User: The target is bacterial large ribosomal subunit protein bL17: MRHLKTGRKLNRTASHRKALFRNLAASLLSHESIKTTNPKALELRRVADRLISLAKSNTPHAIRLAFAYLRDKAVVKKLFTDIGGRYAGVNGGYTRVLKIGPRKGDAAPMAIIELTQRKDQKEREQERKQQKEKKQKKAKQEKAV

The starting minibinder is: DREFLEDMLEFFEGLDQLPSDDPEFQRTKREFLEVEGSEDEMSDEEFRATVKQIIAEIREMLQ

Predicted complex (target, then binder):
Amino acid sequence: MRHLKTGRKLNRTASHRKALFRNLAASLLSHESIKTTNPKALELRRVADRLISLAKSNTPHAIRLAFAYLRDKAVVKKLFTDIGGRYAGVNGGYTRVLKIGPRKGDAAPMAIIELTQRKDQKEREQERKQQKEKKQKKAKQEKAV
Amino acid sequence: DREFLEDMLEFFEGLDQLPSDDPEFQRTKREFLEVEGSEDEMSDEEFRATVKQIIAEIREMLQ
Repeated sequence: MRHLKTGRKLNRTASHRKALFRNLAASLLSHESIKTTNPKALELRRVADRLISLAKSNTPHAIRLAFAYLRDKAVVKKLFTDIGGRYAGVNGGYTRVLKIGPRKGDAAPMAIIELTQRKDQKEREQERKQQKEKKQKKAKQEKAV
Repeated sequence: DREFLEDMLEFFEGLDQLPSDDPEFQRTKREFLEVEGSEDEMSDEEFRATVKQIIAEIREMLQ
């Protein structure tokens, strides 16, 4: 029987867990599609559901709650001025999780989690596919500032 | 989600414990107003009152 020493330690290291999911949530809302491990993607879906629900009410109170979690003014502004409106007529199902297999190195099970209502969903999907092909070659080297 | 609410509560409780002249209190107040789209000046007392109200609301949700 394998002894899982780290599981309880992770659960009791609340500030590391909070910072992790804060950063994952900010990244998801900012980029609208991110890679992470399967367990993190499932948990992040719950966090994103809460944050998008806040954005749908679009009140100063909801903004302050979202800021308290995210702590990033640019992300909160995008959440409330842009993302929230995309879901005005939708109750639930704000994200989807796509399993993509193990990561190199540690073989962690990986997933993509993304907003179901992405800005320019069609354009962004086409851009992602084209950019993945080109950027994998050039992402490390040049092109960027 | 209980963990979600506890994280937010920790933030607001920490903010409320800062004196108003603390740089983090002032920066956080400024960021809230900026995100809300309010160019209005809010007194430190008004801002702290809203923080206390939110703390009370989160505590009720956790009950």

All structures and binding changes here are computed predictions, not experimental observations.

What does the binder mutation L5->F do?

Model: It is predicted to be neutral, so the starting design remains the baseline. On binder helix 1, L5 only grazes target R50, while phenylalanine rests against it. Binder E34 and E57 lose packing elsewhere, which may offset that gain.

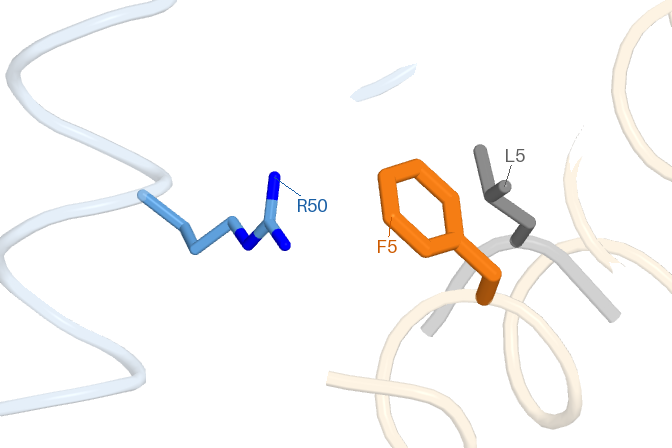
L5->F beside target R50, with the old side chain gray, the new one orange and target residues blue. Here and below, any dashes link polar atoms that lie close in one sampled model; a bond that most other predictions lack is treated as absent in the text.

User: What about V35->A with E36->A, in helix 2?

Model: This candidate ranks worse and has no reliable pose. V35 sits against target I63, F67, K73 and V76, while E36 forms a salt bridge with target R64. Alanines probably give up both nonpolar contact and charge pairing, though their effects cannot be separated.

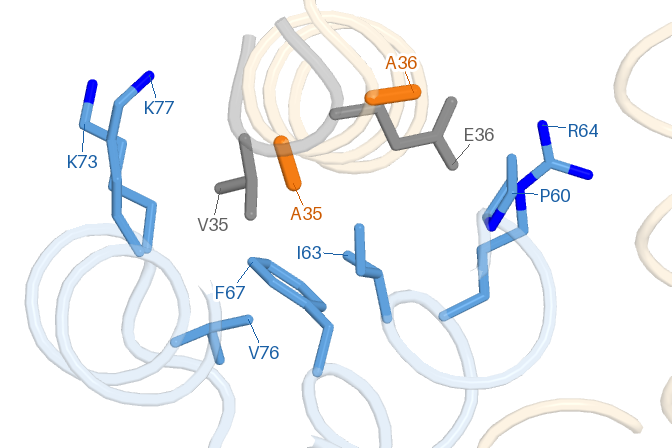
V35->A and E36->A laid onto the baseline pose, near target I63, R64, F67 and V76.

User: And E3->N, in helix 1?

Model: The modelled interaction is about unchanged, and the baseline stays. Asparagine loses the salt bridge to target R17 but also removes a negative charge near target E43, so the effects may cancel.

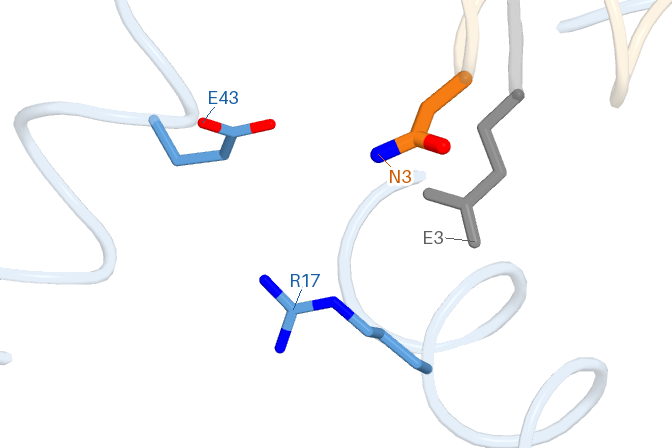
E3->N with target R17 and E43.

User: How does V35->I with M42->Q fare?

Model: It is a far better predicted binder and becomes the baseline. I35 meets the same target residues as valine, and its extra carbon may fill that largely nonpolar patch more snugly. Binder loop residue 42 only skims target R64 before and after. Neither mutation is tested alone, so the credit stays with the pair.

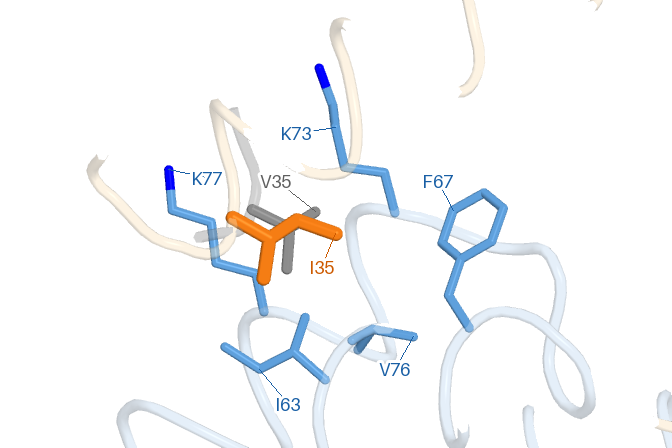
V35->I among target I63, F67, K73, V76 and K77.

User: What happens with F11->Y and E36->S?

Model: The modelled interaction gets much weaker, with no dependable pose. F11, on helix 1, lies against target F67, A68 and R71. Tyrosine adds a hydroxyl that may fit poorly there, while serine lacks the charge that pairs with target R64. Either could be responsible.

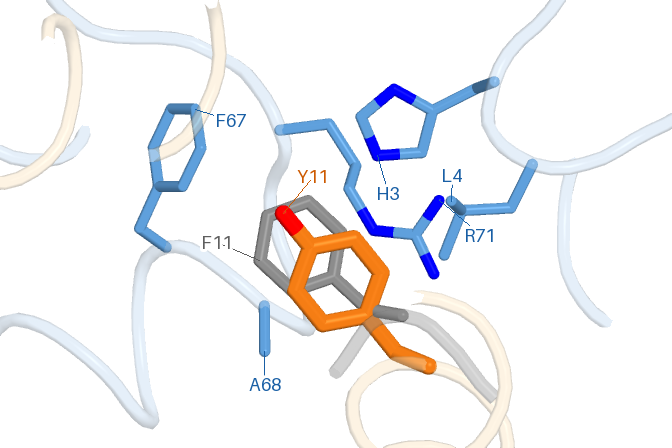
F11->Y with target H3, L4, F67, A68 and R71.

User: And E36->K with I54->V?

Model: This candidate ranks far worse and docks differently. K36 ends up by target K18 and Y69, while binder residue 54, on helix 3, moves from target H61 and R64 to F67, A68 and R71. Reversing the charge that faces R64 plausibly upsets the original arrangement.

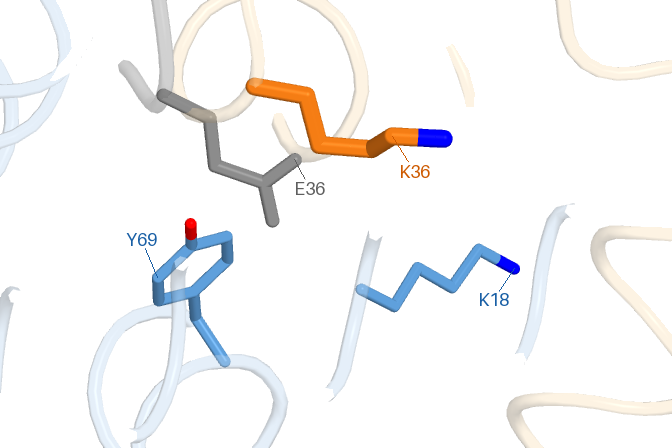
E36->K near target K18 and Y69, with the old binder laid onto the new pose.

User: What does F11->L do alone?

Model: It is predicted to be strongly deleterious, and the binder cannot be placed with confidence. Leucine is still hydrophobic, so the target surface at F67, A68 and R71 seems to need the size and flat shape of the phenyl ring.

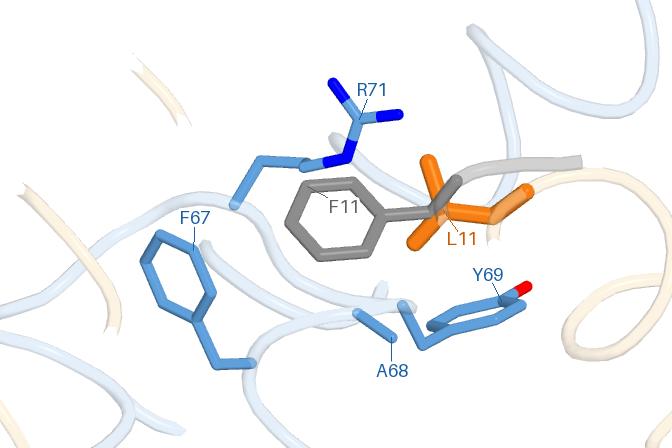
F11->L beside target F67, A68, Y69 and R71.

User: How about F11->W with E36->D?

Model: The pair is predicted to impair binding severely and leaves the pose uncertain. Tryptophan may be too bulky for the site over target A68, and the shorter aspartate may reach target R64 less comfortably.

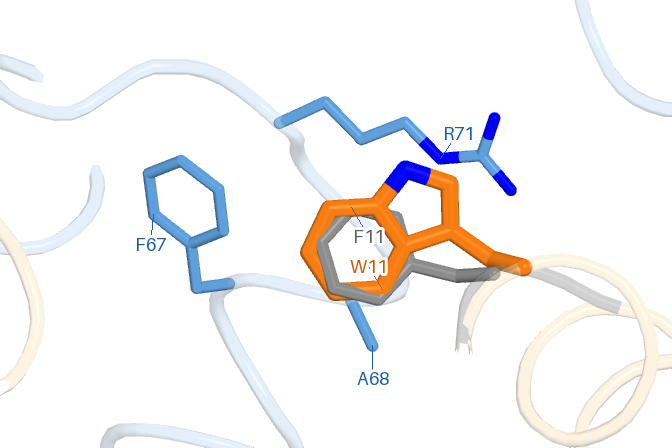
F11->W laid onto the baseline pose, with target F67, A68 and R71.

User: And F11->M with I35->R?

Model: This is a much poorer predicted binder, with no trustworthy pose. Both original side chains touch target F67. Methionine removes the aromatic ring, and arginine brings charge to the patch around target I63 and V76, so both probably disturb hydrophobic packing.

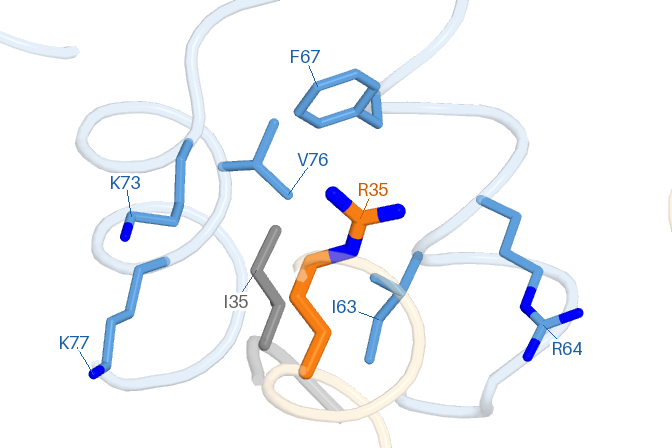
I35->R laid onto the baseline pose, near target I63, F67, K73 and V76.

User: What about F11->Y with T50->I?

Model: It ranks far worse. Y11 keeps target A68 and R71 but loses F67. On helix 3, I50 replaces a hydrogen bond to target R64 with simple packing. Both candidates carrying Y11 fare badly, which casts suspicion on the hydroxyl without isolating it.

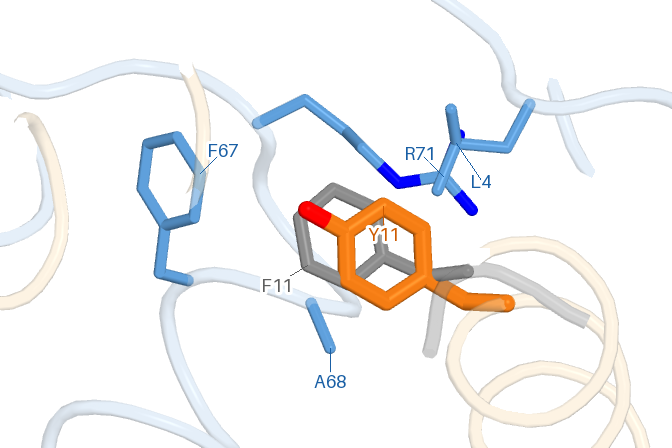
F11->Y with target L4, F67, A68 and R71.

User: How do E31->W and E36->D do together?

Model: The modelled interaction gets weaker. On helix 2, E31 touches target F67, whereas W31 spreads over I63, F67, K73 and V76. Binder I35 loses most of that patch, so tryptophan seems to displace a useful neighbor. D36 keeps the salt bridge to target R64 but no longer lies against P60 and I63.

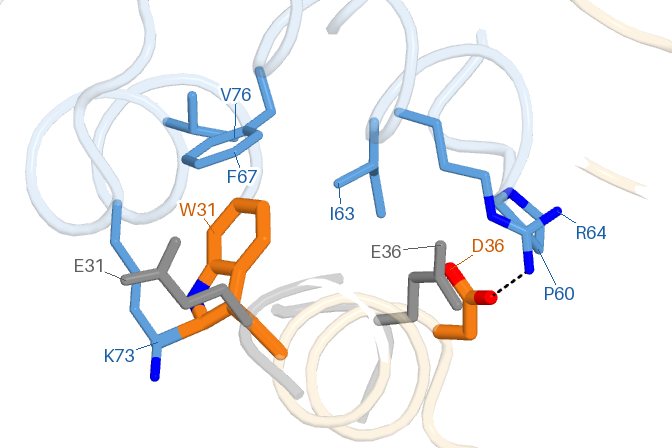
E31->W and E36->D near target P60, I63, R64, F67, K73 and V76.

User: What about D7->E with I54->L?

Model: The pair is predicted to be beneficial and joins the baseline. On helix 1, E7 keeps the salt bridges to target R22 and R71 and adds a backbone hydrogen bond with R71. Binder L54 retains target H61 and R64 and also reaches L65, as binder I58 now does. Longer reach and broader nonpolar contact could both contribute.

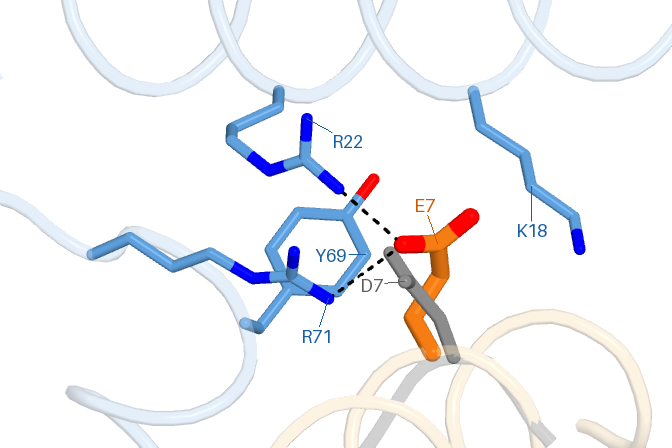
D7->E with target K18, R22, Y69 and R71.

User: And E7->W?

Model: It is predicted to impair binding greatly. Tryptophan still touches target K18 and Y69 and gains F21, but the salt bridges to R22 and R71 and the backbone hydrogen bond vanish. Extra packing apparently cannot replace an acid at this basic site.

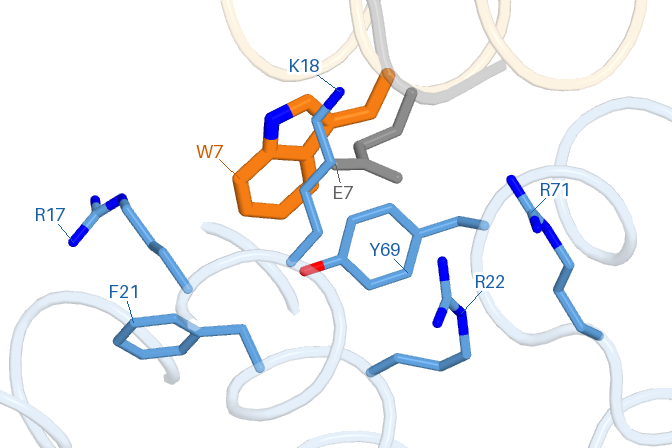
E7->W among target K18, F21, R22, Y69 and R71.

User: What comes of D1->T with E10->F?

Model: This candidate ranks much worse. At the binder's N-terminus, D1 leans on target R50, which threonine hardly reaches. On helix 1, F10 gives up a salt bridge to target K18 and only brushes K9 and R71. Removing acids that face a positive surface is a likely cost.

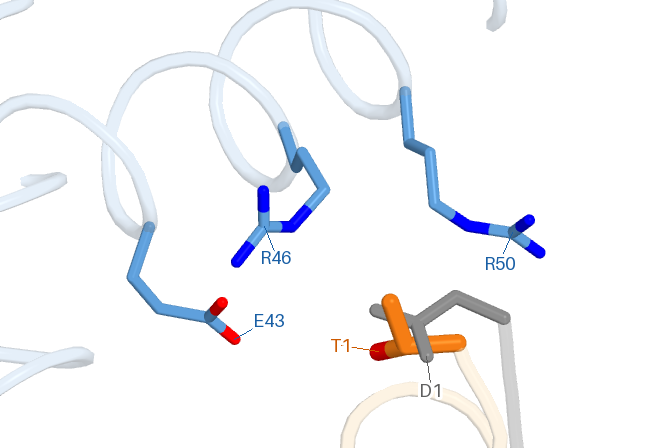
D1->T near target E43, R46 and R50.

User: How about F32->M, in helix 2?

Model: The modelled interaction gets stronger, making this the baseline. Methionine touches target R64 and F67 just as phenylalanine does. Binder F47 gains contact with R64, while binder E10 loses its salt bridge to target K18. A flexible side chain may let the helices settle better, but the contacts do not clearly explain the gain.

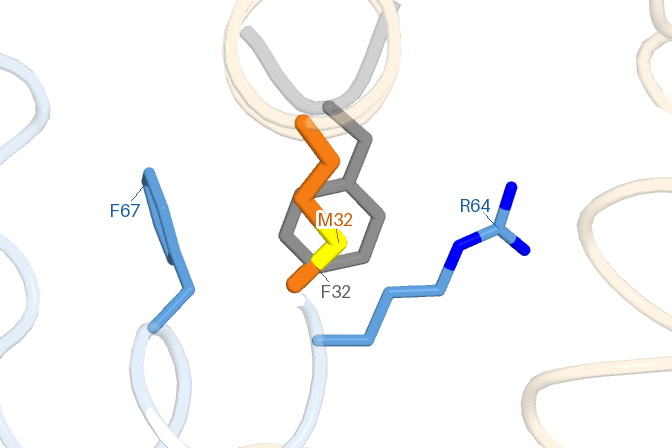
F32->M beside target R64 and F67.

User: And E6->D with M8->R, both in helix 1?

Model: Together they are predicted to be highly deleterious. The shorter D6 loses a salt bridge to target K18. M8 lies on target L65, A68 and Y69; arginine hydrogen-bonds to the L65 backbone but loses Y69, and binder F12 comes away from L65. A charge in this nonpolar area probably costs more than the hydrogen bond returns.

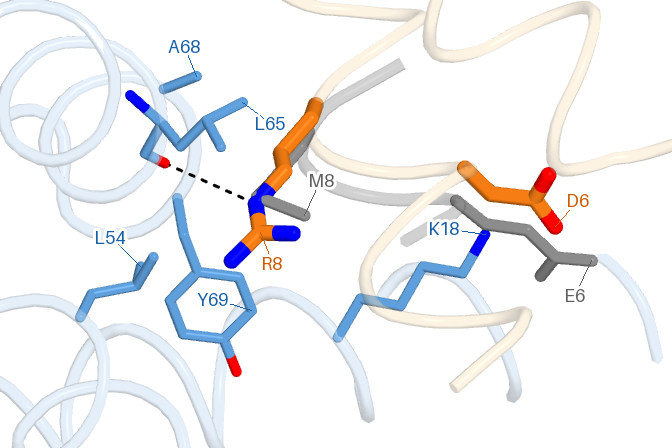
M8->R and E6->D with target K18, L54, L65, A68 and Y69.

User: What about M8->W with I35->Y?

Model: It is a far poorer predicted binder, with no convincing pose. M8 fits against target L65, A68 and Y69, and I35 against the patch around target F67 and V76. Large rings may overcrowd either site.

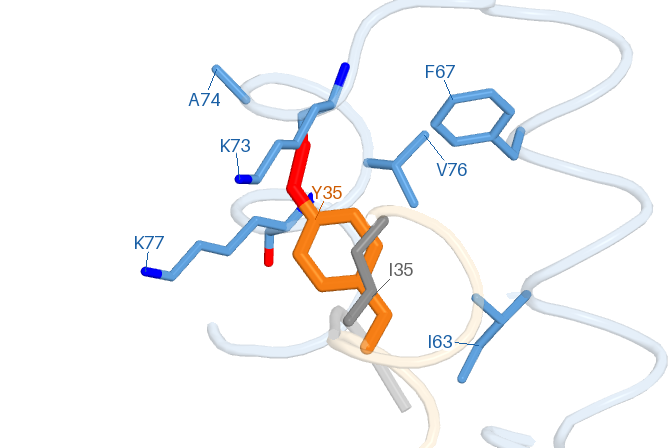
I35->Y near target I63, F67, K73, V76 and K77.

User: Which design is best overall, and what does this target want from a binder?

Model: The best carries D7->E, F32->M, V35->I, M42->Q and I54->L. It ranks far better than the start and has a confidently predicted interface.

Its sequence is: DREFLEEMLEFFEGLDQLPSDDPEFQRTKREMLEIEGSEDEQSDEEFRATVKQLIAEIREMLQ

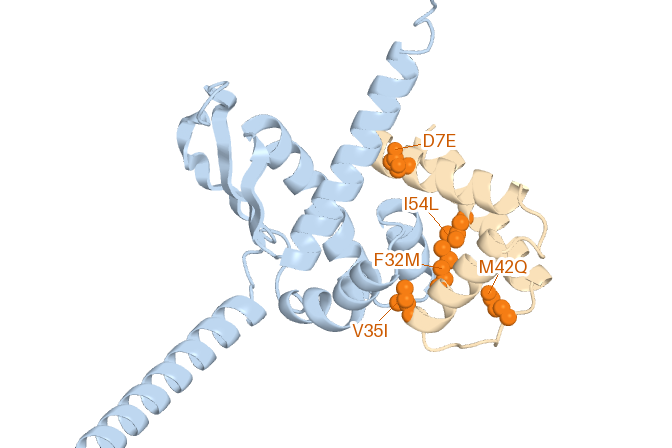
The final complex, with the target pale blue, the binder pale orange and side chains that differ from the start as orange spheres.

The predictions favor a closely fitted hydrophobic center. Binder M8, F11 and F12 cover the target helix around L65, F67 and A68, with binder F4 nearby on target V47 and L51. Phenylalanine is the preferred residue tried at binder position 11, and methionine outranks it at 32. The best design also has medium-sized aliphatic side chains at 35 and 54, though each arrives with a partner mutation.

Around that center, the predictions favor acids facing the target's basic residues, above all binder E7 against R22 and R71, and probably binder E36 against R64. They disfavor removing those acids or replacing F11. Judging from paired mutations, they also disfavor shrinking binder residue 35, crowding it from position 31, and placing arginine or a large ring at 8 or 35.